Mutating a nanobody against an MltR family regulator

The surface covered by this nanobody was a mostly helical patch on a DNA-binding MltR family transcriptional regulator from Enterobacterales. It offered acidic side chains, a cluster of neutral hydrogen-bonding groups and two phenylalanines. All structures and outcomes here were computed, with each verdict coming from a predicted interface and none from an experiment.

Target sequence: MTVFTEDQVLEMLSGQTNLNDFLHAANAILLSGIKQFLPHLFINNDEDIREFAVKPLLAKSGPLDSIDVSLRLIYALGKIKKPVYADILLFSQLDEHLKAGAEIVEFHEETAYEFIQNLSCVTDNTLMFQSVEKMKFAGFETFSKARYGNLVRTALSLAVTDLLKELTYECDADH

Starting nanobody: DVQLVESGGGLVQPGGSLRLSCAASESISSLHPMAWYRQGPGEQRELVAVIRANGSPYYADSVKGRFTISRDNAKNMVYLLMSNLRPEDTAVYYCNRSAGNPWGQGTQVTVSS

A model of the two together, with the target as the first chain:
């Protein structure tokens, strides 16, 4: 069972040079978090239930090996709040959209900025979001595209770590 | 590119209210955030409010509690209801899908006694 620490997530995401590769990595990390959370939703003290129902549901290519389906289940059971549900869904939707296209999207491009505006977890990070806004509207005569792009990647990386915290199931705690 | 036309600006006294409107030339998908920006004399353009794809709003600290952003996708409209206006709110107000879409002419809001 792979549990990503905050430092591991940030290291994995800092190496991504464009939004396309970033979203692919981020969605793999988010899916891993979902798959670590899901077993806690089921009755696991019966070997037949675990072996013949839970395992097949969670298996690779199983019905819960999908962000869309699994996220809706977690949300419907009241285990995450609407802003978290909406943000993770946006990560999945943009990843699918960019996979369908042919273009490589850089972090400094408008697609990434539009994405940030849609994300509650980024806009709620007031200091980070204000920094993105300030650098964006100061213009590239003042700050390079590369420097702005690095700030955008950082903001999105922190968003992924924040969303993962909402998917963490603590032992002895009721969610 | 989507053409955006701002309206509803004007001269208003401190404490007054205005409703800004933004008409889009074509349907704006509910997947896109829409935003209001403003630019005061000699200042850089700054974000005022966002209406996210999920319908939730974001407000800059300077306007939180006084301004309300909304959208009507059926009419291709975005609104900014401004209440309790202050002289510091004096600016040209712009709406945009994102900062990269071409800017319209904006609508002037002047708050003066």
């Amino acid at each position: 069972m792979t549990v990503f620490t905050e430092d591991q997530v940030l290291e994995m995401l800092s190496g991504q040079t464009n939004l396309n590769d970033f979203l692919h990595a981020a969605n793999a990390i988010l899916l891993s978090g979902i798959k670590q959370f899901l077993p806690h939703l089921f009755i696991n003290n019966d070997e037949d239930i675990r072996e013949f129902a839970v395992k097949p549901l969670l298996a690779k290519s199983g019905p819960l090996d999908s962000i869309d389906v699994s996220l809706r289940l977690i949300y419907a059971l009241g285990k995450i709040k609407k802003p978290v549900y909406a943000d993770i869904l946006l990560f999945s939707q943009l990843d699918e959209h960019l996979k369908a296209g042919a273009e490589i999207v850089e972090f400094h491009e408008e697609t990434a900025y539009e994405f940030i505006q849609n994300l509650s977890c980024v806009t709620d990070n007031t200091l980070m979001f204000q920094s993105v806004e300030k650098m964006k509207f100061a213009g590239f005569e003042t700050f390079s595209k590369a420097r702005y792009g690095n700030l955008v990647r950082t903001a999105l990386s922190l968003a992924v770590t924040d969303l993962l915290k909402e998917l963490t199931y603590e032992c002895d705690a009721d969610h | 590119d989507v053409q955006l036309v701002e309206s509803g600006g004007g001269l208003v006294q401190p404490g007054g209210s205005l409703r800004l409107s933004c008409a889009a030339s074509e349907s704006i998908s509910s997947l896109h955030p829409m935003a209001w920006y403003r630019q005061g004399p000699g200042e850089q353009r700054e974000l005022v409010a966002v209406i996210r794809a999920n319908g939730s709003p974001y407000y800059a600290d300077s306007v939180k509690g006084r301004f309300t952003i909304s959208r009507d996708n059926a009419k291709n409209m975005v609104y900014l209801l401004m209440s309790n206006l202050r002289p510091e709110d004096t600016a040209v107000y712009y709406c945009n899908r994102s900062a990269g879409n071409p800017w319209g002419q904006g609508t002037q809001v002047t708050v003066s006694s």

Numbering runs sequentially along each chain and follows no antibody scheme. At the start, the binder's CDR1 loop lay against target E114, Q117 and N118, while CDR2 reached from target Q117 to T123 and F129. CDR3 met target E110 and F137, and binder framework residues Y37, L47 and W103 helped cover the phenylalanines. Each candidate was made from, and compared with, the best design so far, called the reference.

The first candidate, R52G/A53I in CDR2, brought a large predicted loss. Binder R52 had hydrogen-bonded to target T123 and the Q117 backbone while resting against N118 and S120, and the backbone of binder A53 had bonded to target N118. The mutant could not be placed reliably. Losing a long polar side chain or adding a branched one beside it could each have been responsible.

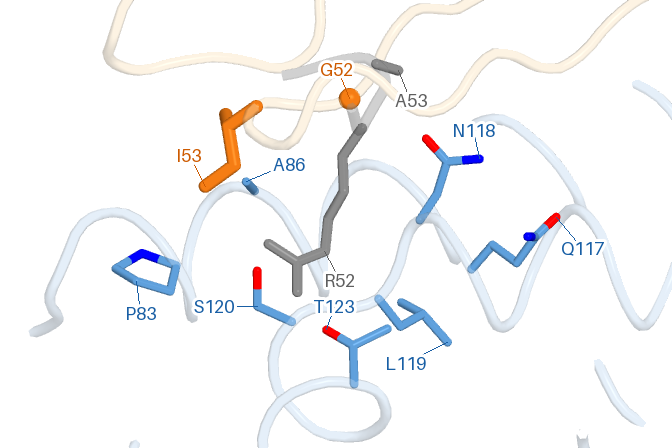
R52G/A53I near target Q117, N118, S120 and T123, with old side chains in gray, new ones in orange and target residues in blue. Here and below, any dashes link polar atoms that lie close in one sampled model; the text counts only contacts that most of the models share.

L31V/S56K, spanning CDR1 and CDR2, was strongly disfavored by the calculation. Binder L31 had made a backbone hydrogen bond to target N118, and binder S56 had only grazed target S120. No dependable pose emerged. Valine can make the same backbone bond, so the old contacts did not readily explain the loss.

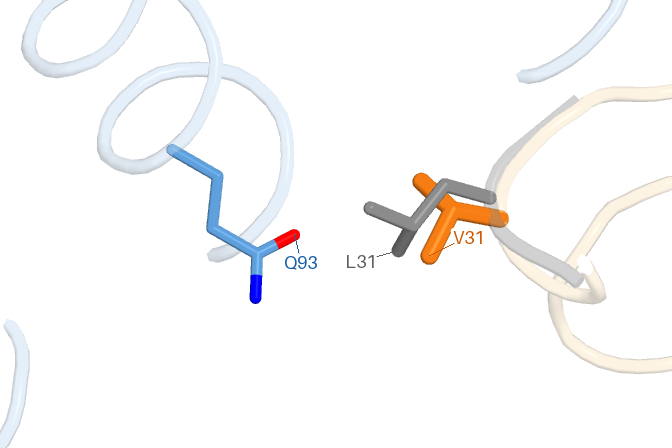
L31V beside target Q93, with the variant laid onto the earlier pose.

Pairing R52G with G100E in CDR3 was predicted to be very damaging. It removed the arginine's hydrogen bonds and put an acid where the binder backbone had bonded to target E110. Repulsion between the glutamates was plausible, but there was no trustworthy structure, and the two effects could not be separated.

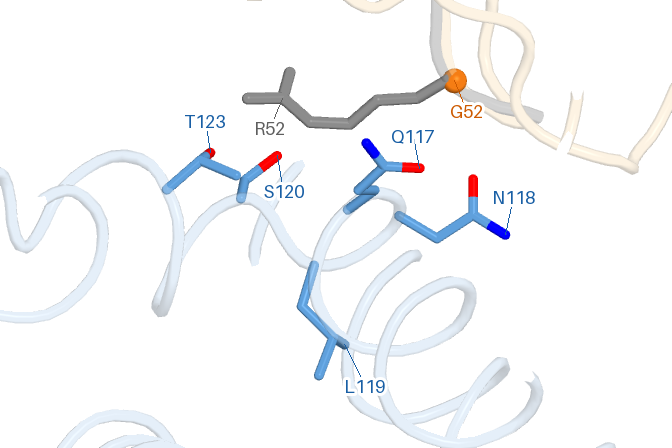
R52G overlaid on the earlier pose, near target Q117, N118 and T123.

H32R/R97N, in CDR1 and CDR3, gave a large predicted loss. Binder H32 had leaned on target E114 and hydrogen-bonded to it, while binder R97 lightly touched target E114 and Q117. The new complex was too uncertain to interpret. An arginine near a glutamate looks attractive on paper, but it helps only if the geometry allows pairing.

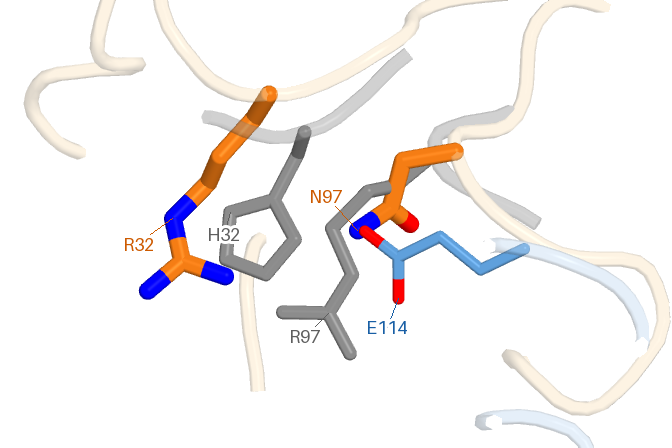
H32R/R97N around target E114, superimposed on the earlier pose.

The single CDR1 mutation P33R was heavily disfavored by the calculation. Proline had nestled against target E114, Q117 and N118, and with arginine the binder found no convincing placement. This suggested that the site suited a compact residue, or that the loop relied on proline's rigidity.

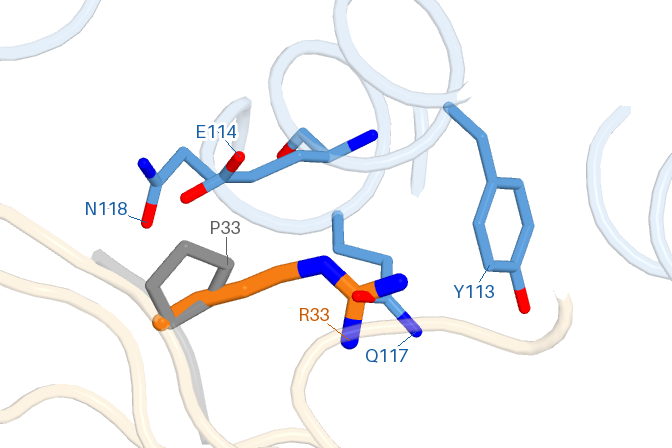
P33R laid onto the earlier pose, beside target E114, Q117 and N118.

For A53L/Y58S, both in CDR2, the prediction was a steep loss. Binder A53 had bonded through its backbone to target N118, and the ring of binder Y58 had covered target T123 and F129. No reliable pose remained. Serine probably could not replace that broad surface, though leucine may also have crowded the loop.

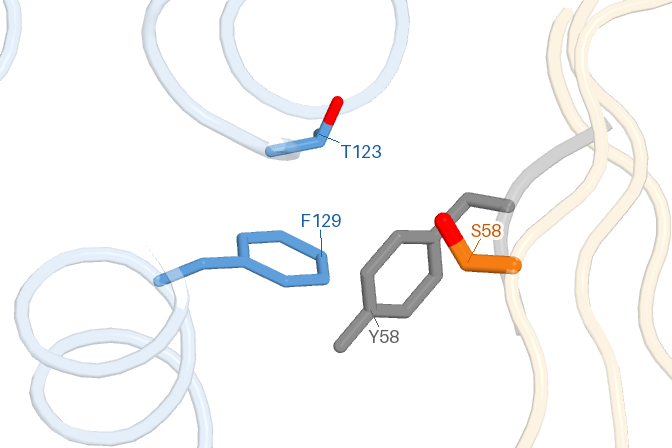
Y58S beside target T123 and F129.

R52K on its own produced a predicted gain. Lysine kept the contact with target N118 and the hydrogen bond to T123, and now also packed against T123, while giving up S120 and the Q117 backbone bond. In the binder framework, R45 gained a contact with target F137. A slimmer cation may have let the whole binder settle better. This candidate became the reference.

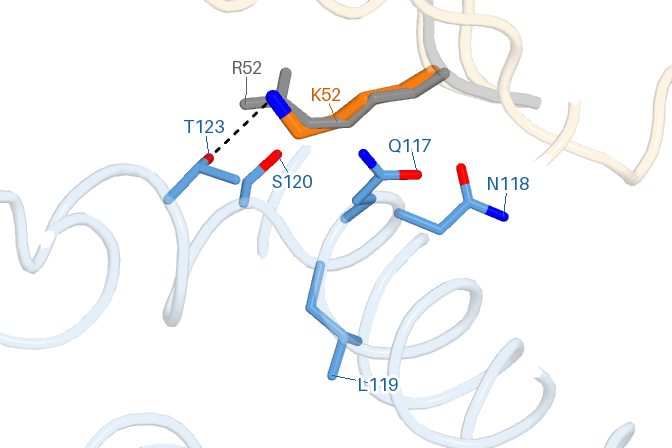
R52K among target Q117, N118, S120 and T123.

H32Y/K52R was predicted to be highly damaging. Arginine recovered its original contacts, while binder Y32 still lay against target E114 but lacked the histidine's hydrogen bond. Undoing the lysine presumably explained part of the loss, and the missing bond may have added to it.

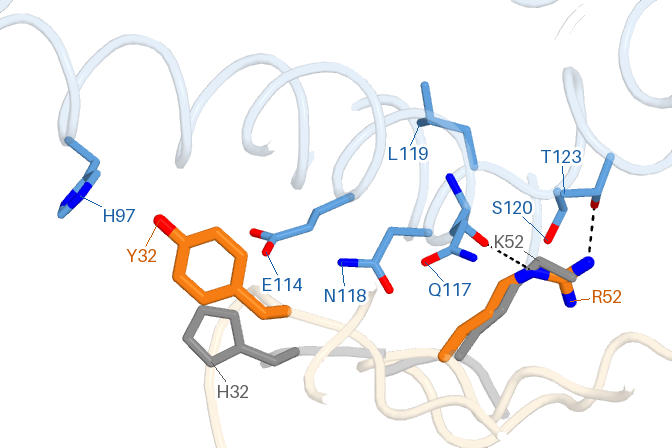
H32Y/K52R with target E114, Q117, N118 and T123.

The calculation strongly disfavored P33R/K52Y. The binder adopted a different pose, and these positions left their contacts with target E114, N118 and T123. Binder R33 instead met target F129 and formed a salt bridge with E133, while binder Y52 hydrogen-bonded to target E133 and the Q130 backbone. The new bonds apparently did not make up for the arrangement they replaced.

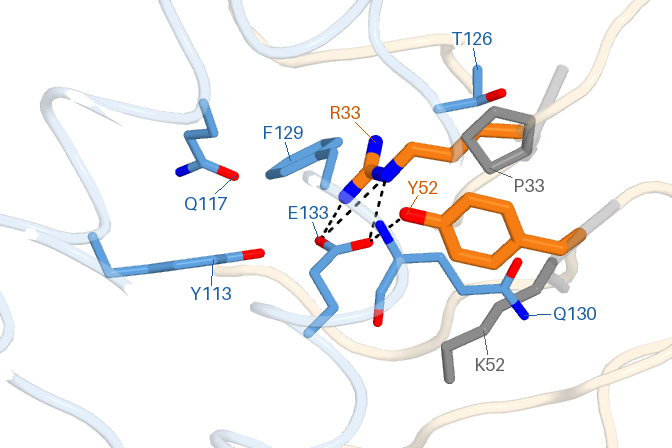
P33R/K52Y near target F129, Q130 and E133, with the old binder laid onto the new pose.

P33S/K52R led to a large predicted loss. Here too the pose changed. Binder S33 made a backbone hydrogen bond to target E114 in place of proline's packing, and binder R52 formed a salt bridge with target E133, leaving N118 and T123. A more flexible CDR1 may have contributed to the shift.

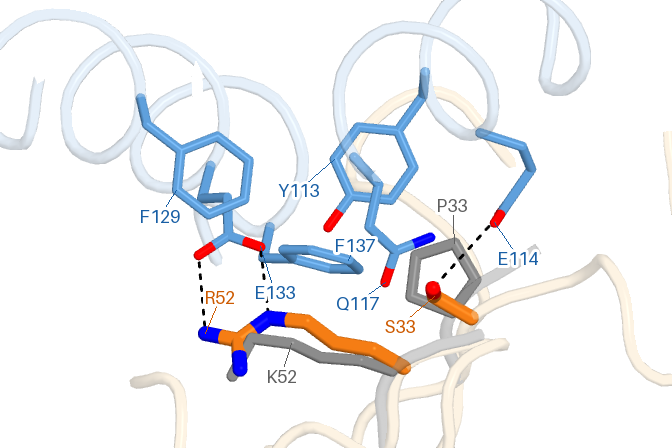
P33S/K52R near target E114 and E133, with the old binder superimposed on the new pose.

K52Y/Y58V was predicted to do severe damage. Both binder positions had touched target T123, with the lysine also reaching N118 and the tyrosine F129. The candidate had no credible pose. Exchanging a flexible cation for a ring while shrinking the existing ring probably disrupted this shared patch.

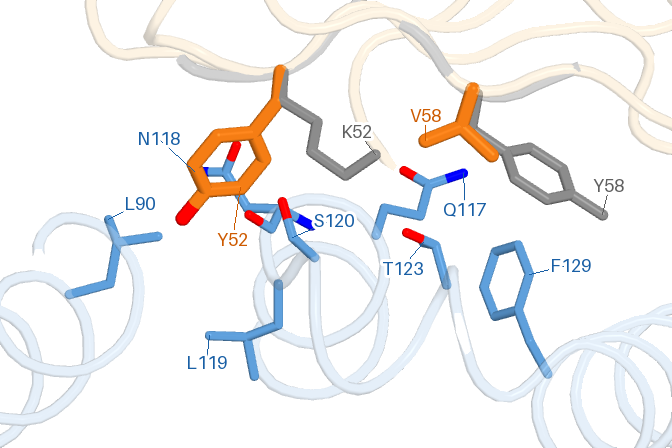
K52Y/Y58V overlaid on the earlier pose, near target N118, T123 and F129.

The neighboring CDR2 mutations A53S/N54H were predicted to be advantageous. Binder S53 kept the backbone bond to target N118 and added a second hydrogen bond to it, as a small hydroxyl beside an amide can. Binder H54 stayed against target A86 but lost the asparagine's backbone bond to target K82. Binder K52 also picked up target S120 and the Q117 backbone. The richer polar network was a likely explanation, although neither mutation was tested alone. Both joined K52 in the reference.

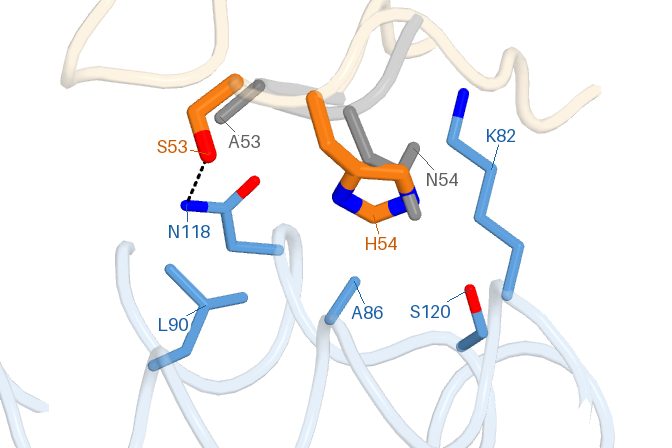
A53S/N54H beside target K82, A86, N118 and S120.

On this new reference, P33S/K52R was sharply disfavored by the calculation. Arginine matched the lysine's contacts, and binder S33 traded proline's packing on target E114 and N118 for hydrogen bonds to E114 and Q117. Elsewhere, binder R97 lost a salt bridge that the reference made with target E114. The added bonds seemed a poor exchange for the packing and the charge pair.

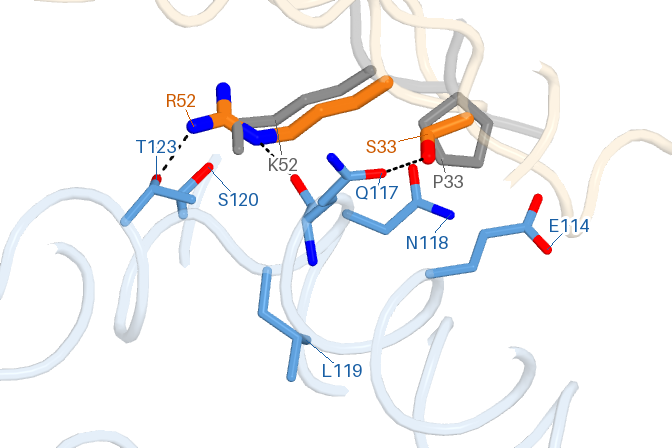
P33S/K52R with target E114, Q117, N118 and T123.

K52R alone registered a predicted loss. Both side chains made the same contacts with target Q117, N118, S120 and T123, so nothing local explained the difference. Binder W103 did lose its contact with target F137, hinting again that position 52 influenced how the framework sat.

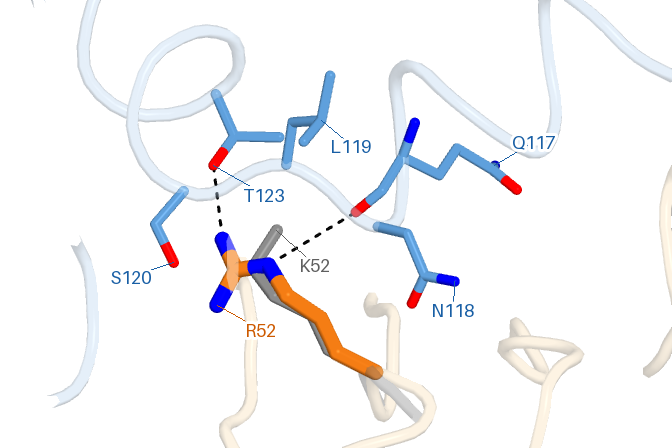
K52R among target Q117, N118, S120 and T123.

With P33R/Y58R came a large predicted loss. It replaced the proline lying against target E114 and N118 and the tyrosine covering target T123 and F129, and the binder could not be positioned with any certainty. P33R had been very damaging alone in the earlier prediction, so this said little about Y58R.

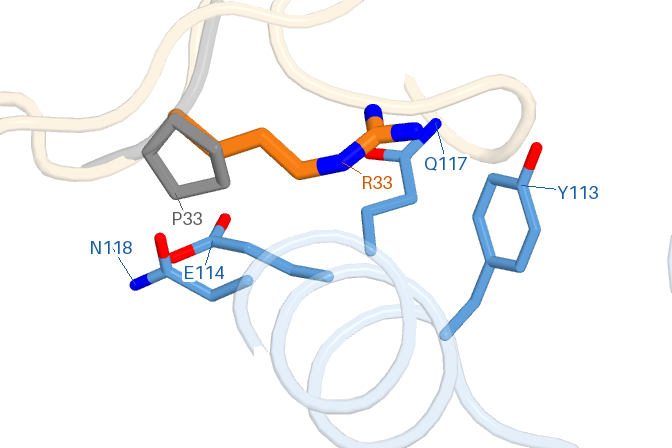
P33R superimposed on the earlier pose, near target Y113, E114, Q117 and N118.

S98G/G100S in CDR3 was favored by the calculation. Binder S98 had packed against target E114, whereas glycine only brushed E110, Y113, E114 and Q117. Binder S100 kept just a faint contact with target E110, without the earlier backbone bond. Meanwhile binder R97 added packing to its salt bridge with target E114. Moving the glycine may have let the loop seat that arginine better, since the mutated residues' own contacts did not explain the gain. Both mutations entered the reference.

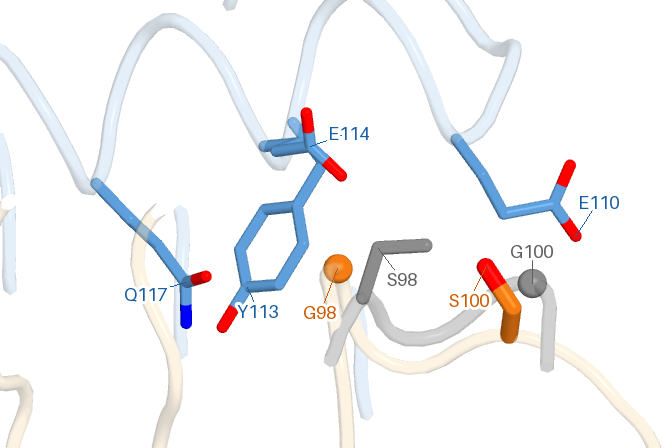
S98G/G100S beside target E110, Y113, E114 and Q117.

L31H/R97E, in CDR1 and CDR3, was predicted to be severely damaging. Binder L31 had only skimmed target Q93 and N118, but binder R97 had been closely paired with target E114. No reliable pose was found. Turning that salt bridge into a meeting of two acids was the likelier cause, though the histidine could not be ruled out.

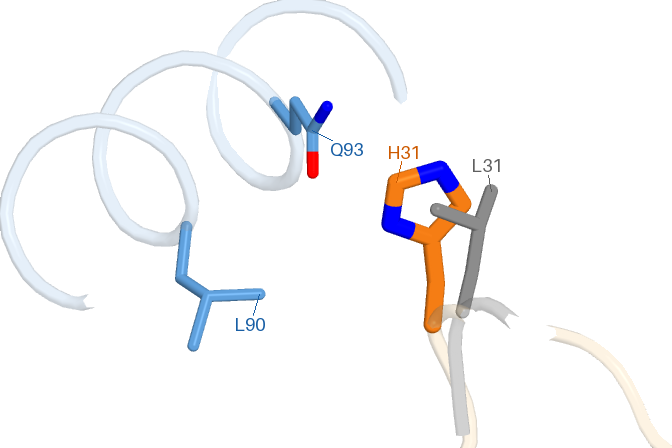
L31H laid onto the earlier pose, near target L90 and Q93.

The best design overall carried R52K/A53S/N54H/S98G/G100S. It showed a large predicted gain over the start, and its interface was modelled with confidence.

Final nanobody: DVQLVESGGGLVQPGGSLRLSCAASESISSLHPMAWYRQGPGEQRELVAVIKSHGSPYYADSVKGRFTISRDNAKNMVYLLMSNLRPEDTAVYYCNRGASNPWGQGTQVTVSS

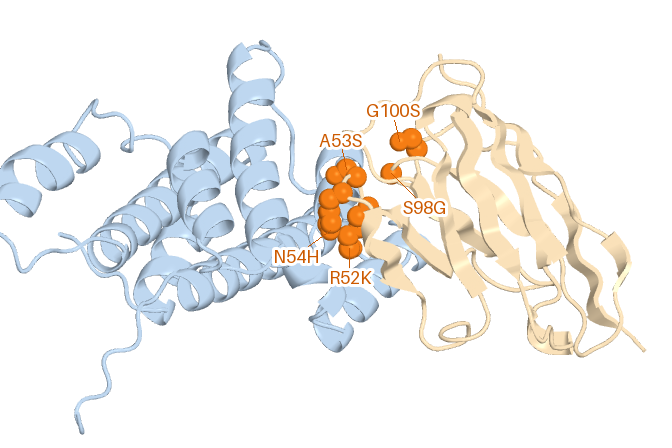
The final complex, with the target in pale blue, the binder in pale orange and the side chains that differ from the start as orange spheres.

Taken together, the predictions favored a binder that met target Q117, N118, S120 and T123 with well-fitted polar groups. Lysine was preferred to arginine at binder position 52, and a small hydroxyl at 53 was favored in company with histidine at 54. Around target E114, the preferred binder had a hydrogen-bonding histidine at 32, a compact proline at 33 and a positive arginine at 97, with G98 and S100 as a pair nearby. Target F129 and F137 were covered mainly by aromatic and nonpolar side chains: binder L47 and Y58 on the first, and binder Y37, A99 and W103, along with R45, on the second.

The predictions argued most directly against arginine at binder position 33. With less certainty, because these mutations came in pairs, they also argued against serine at 33, glycine or tyrosine at 52, bulky aliphatic residues at 53, and replacing L31, H32, Y58 or R97. New hydrogen bonds and salt bridges brought no predicted gain when they came at the cost of the proline's packing or the original pose.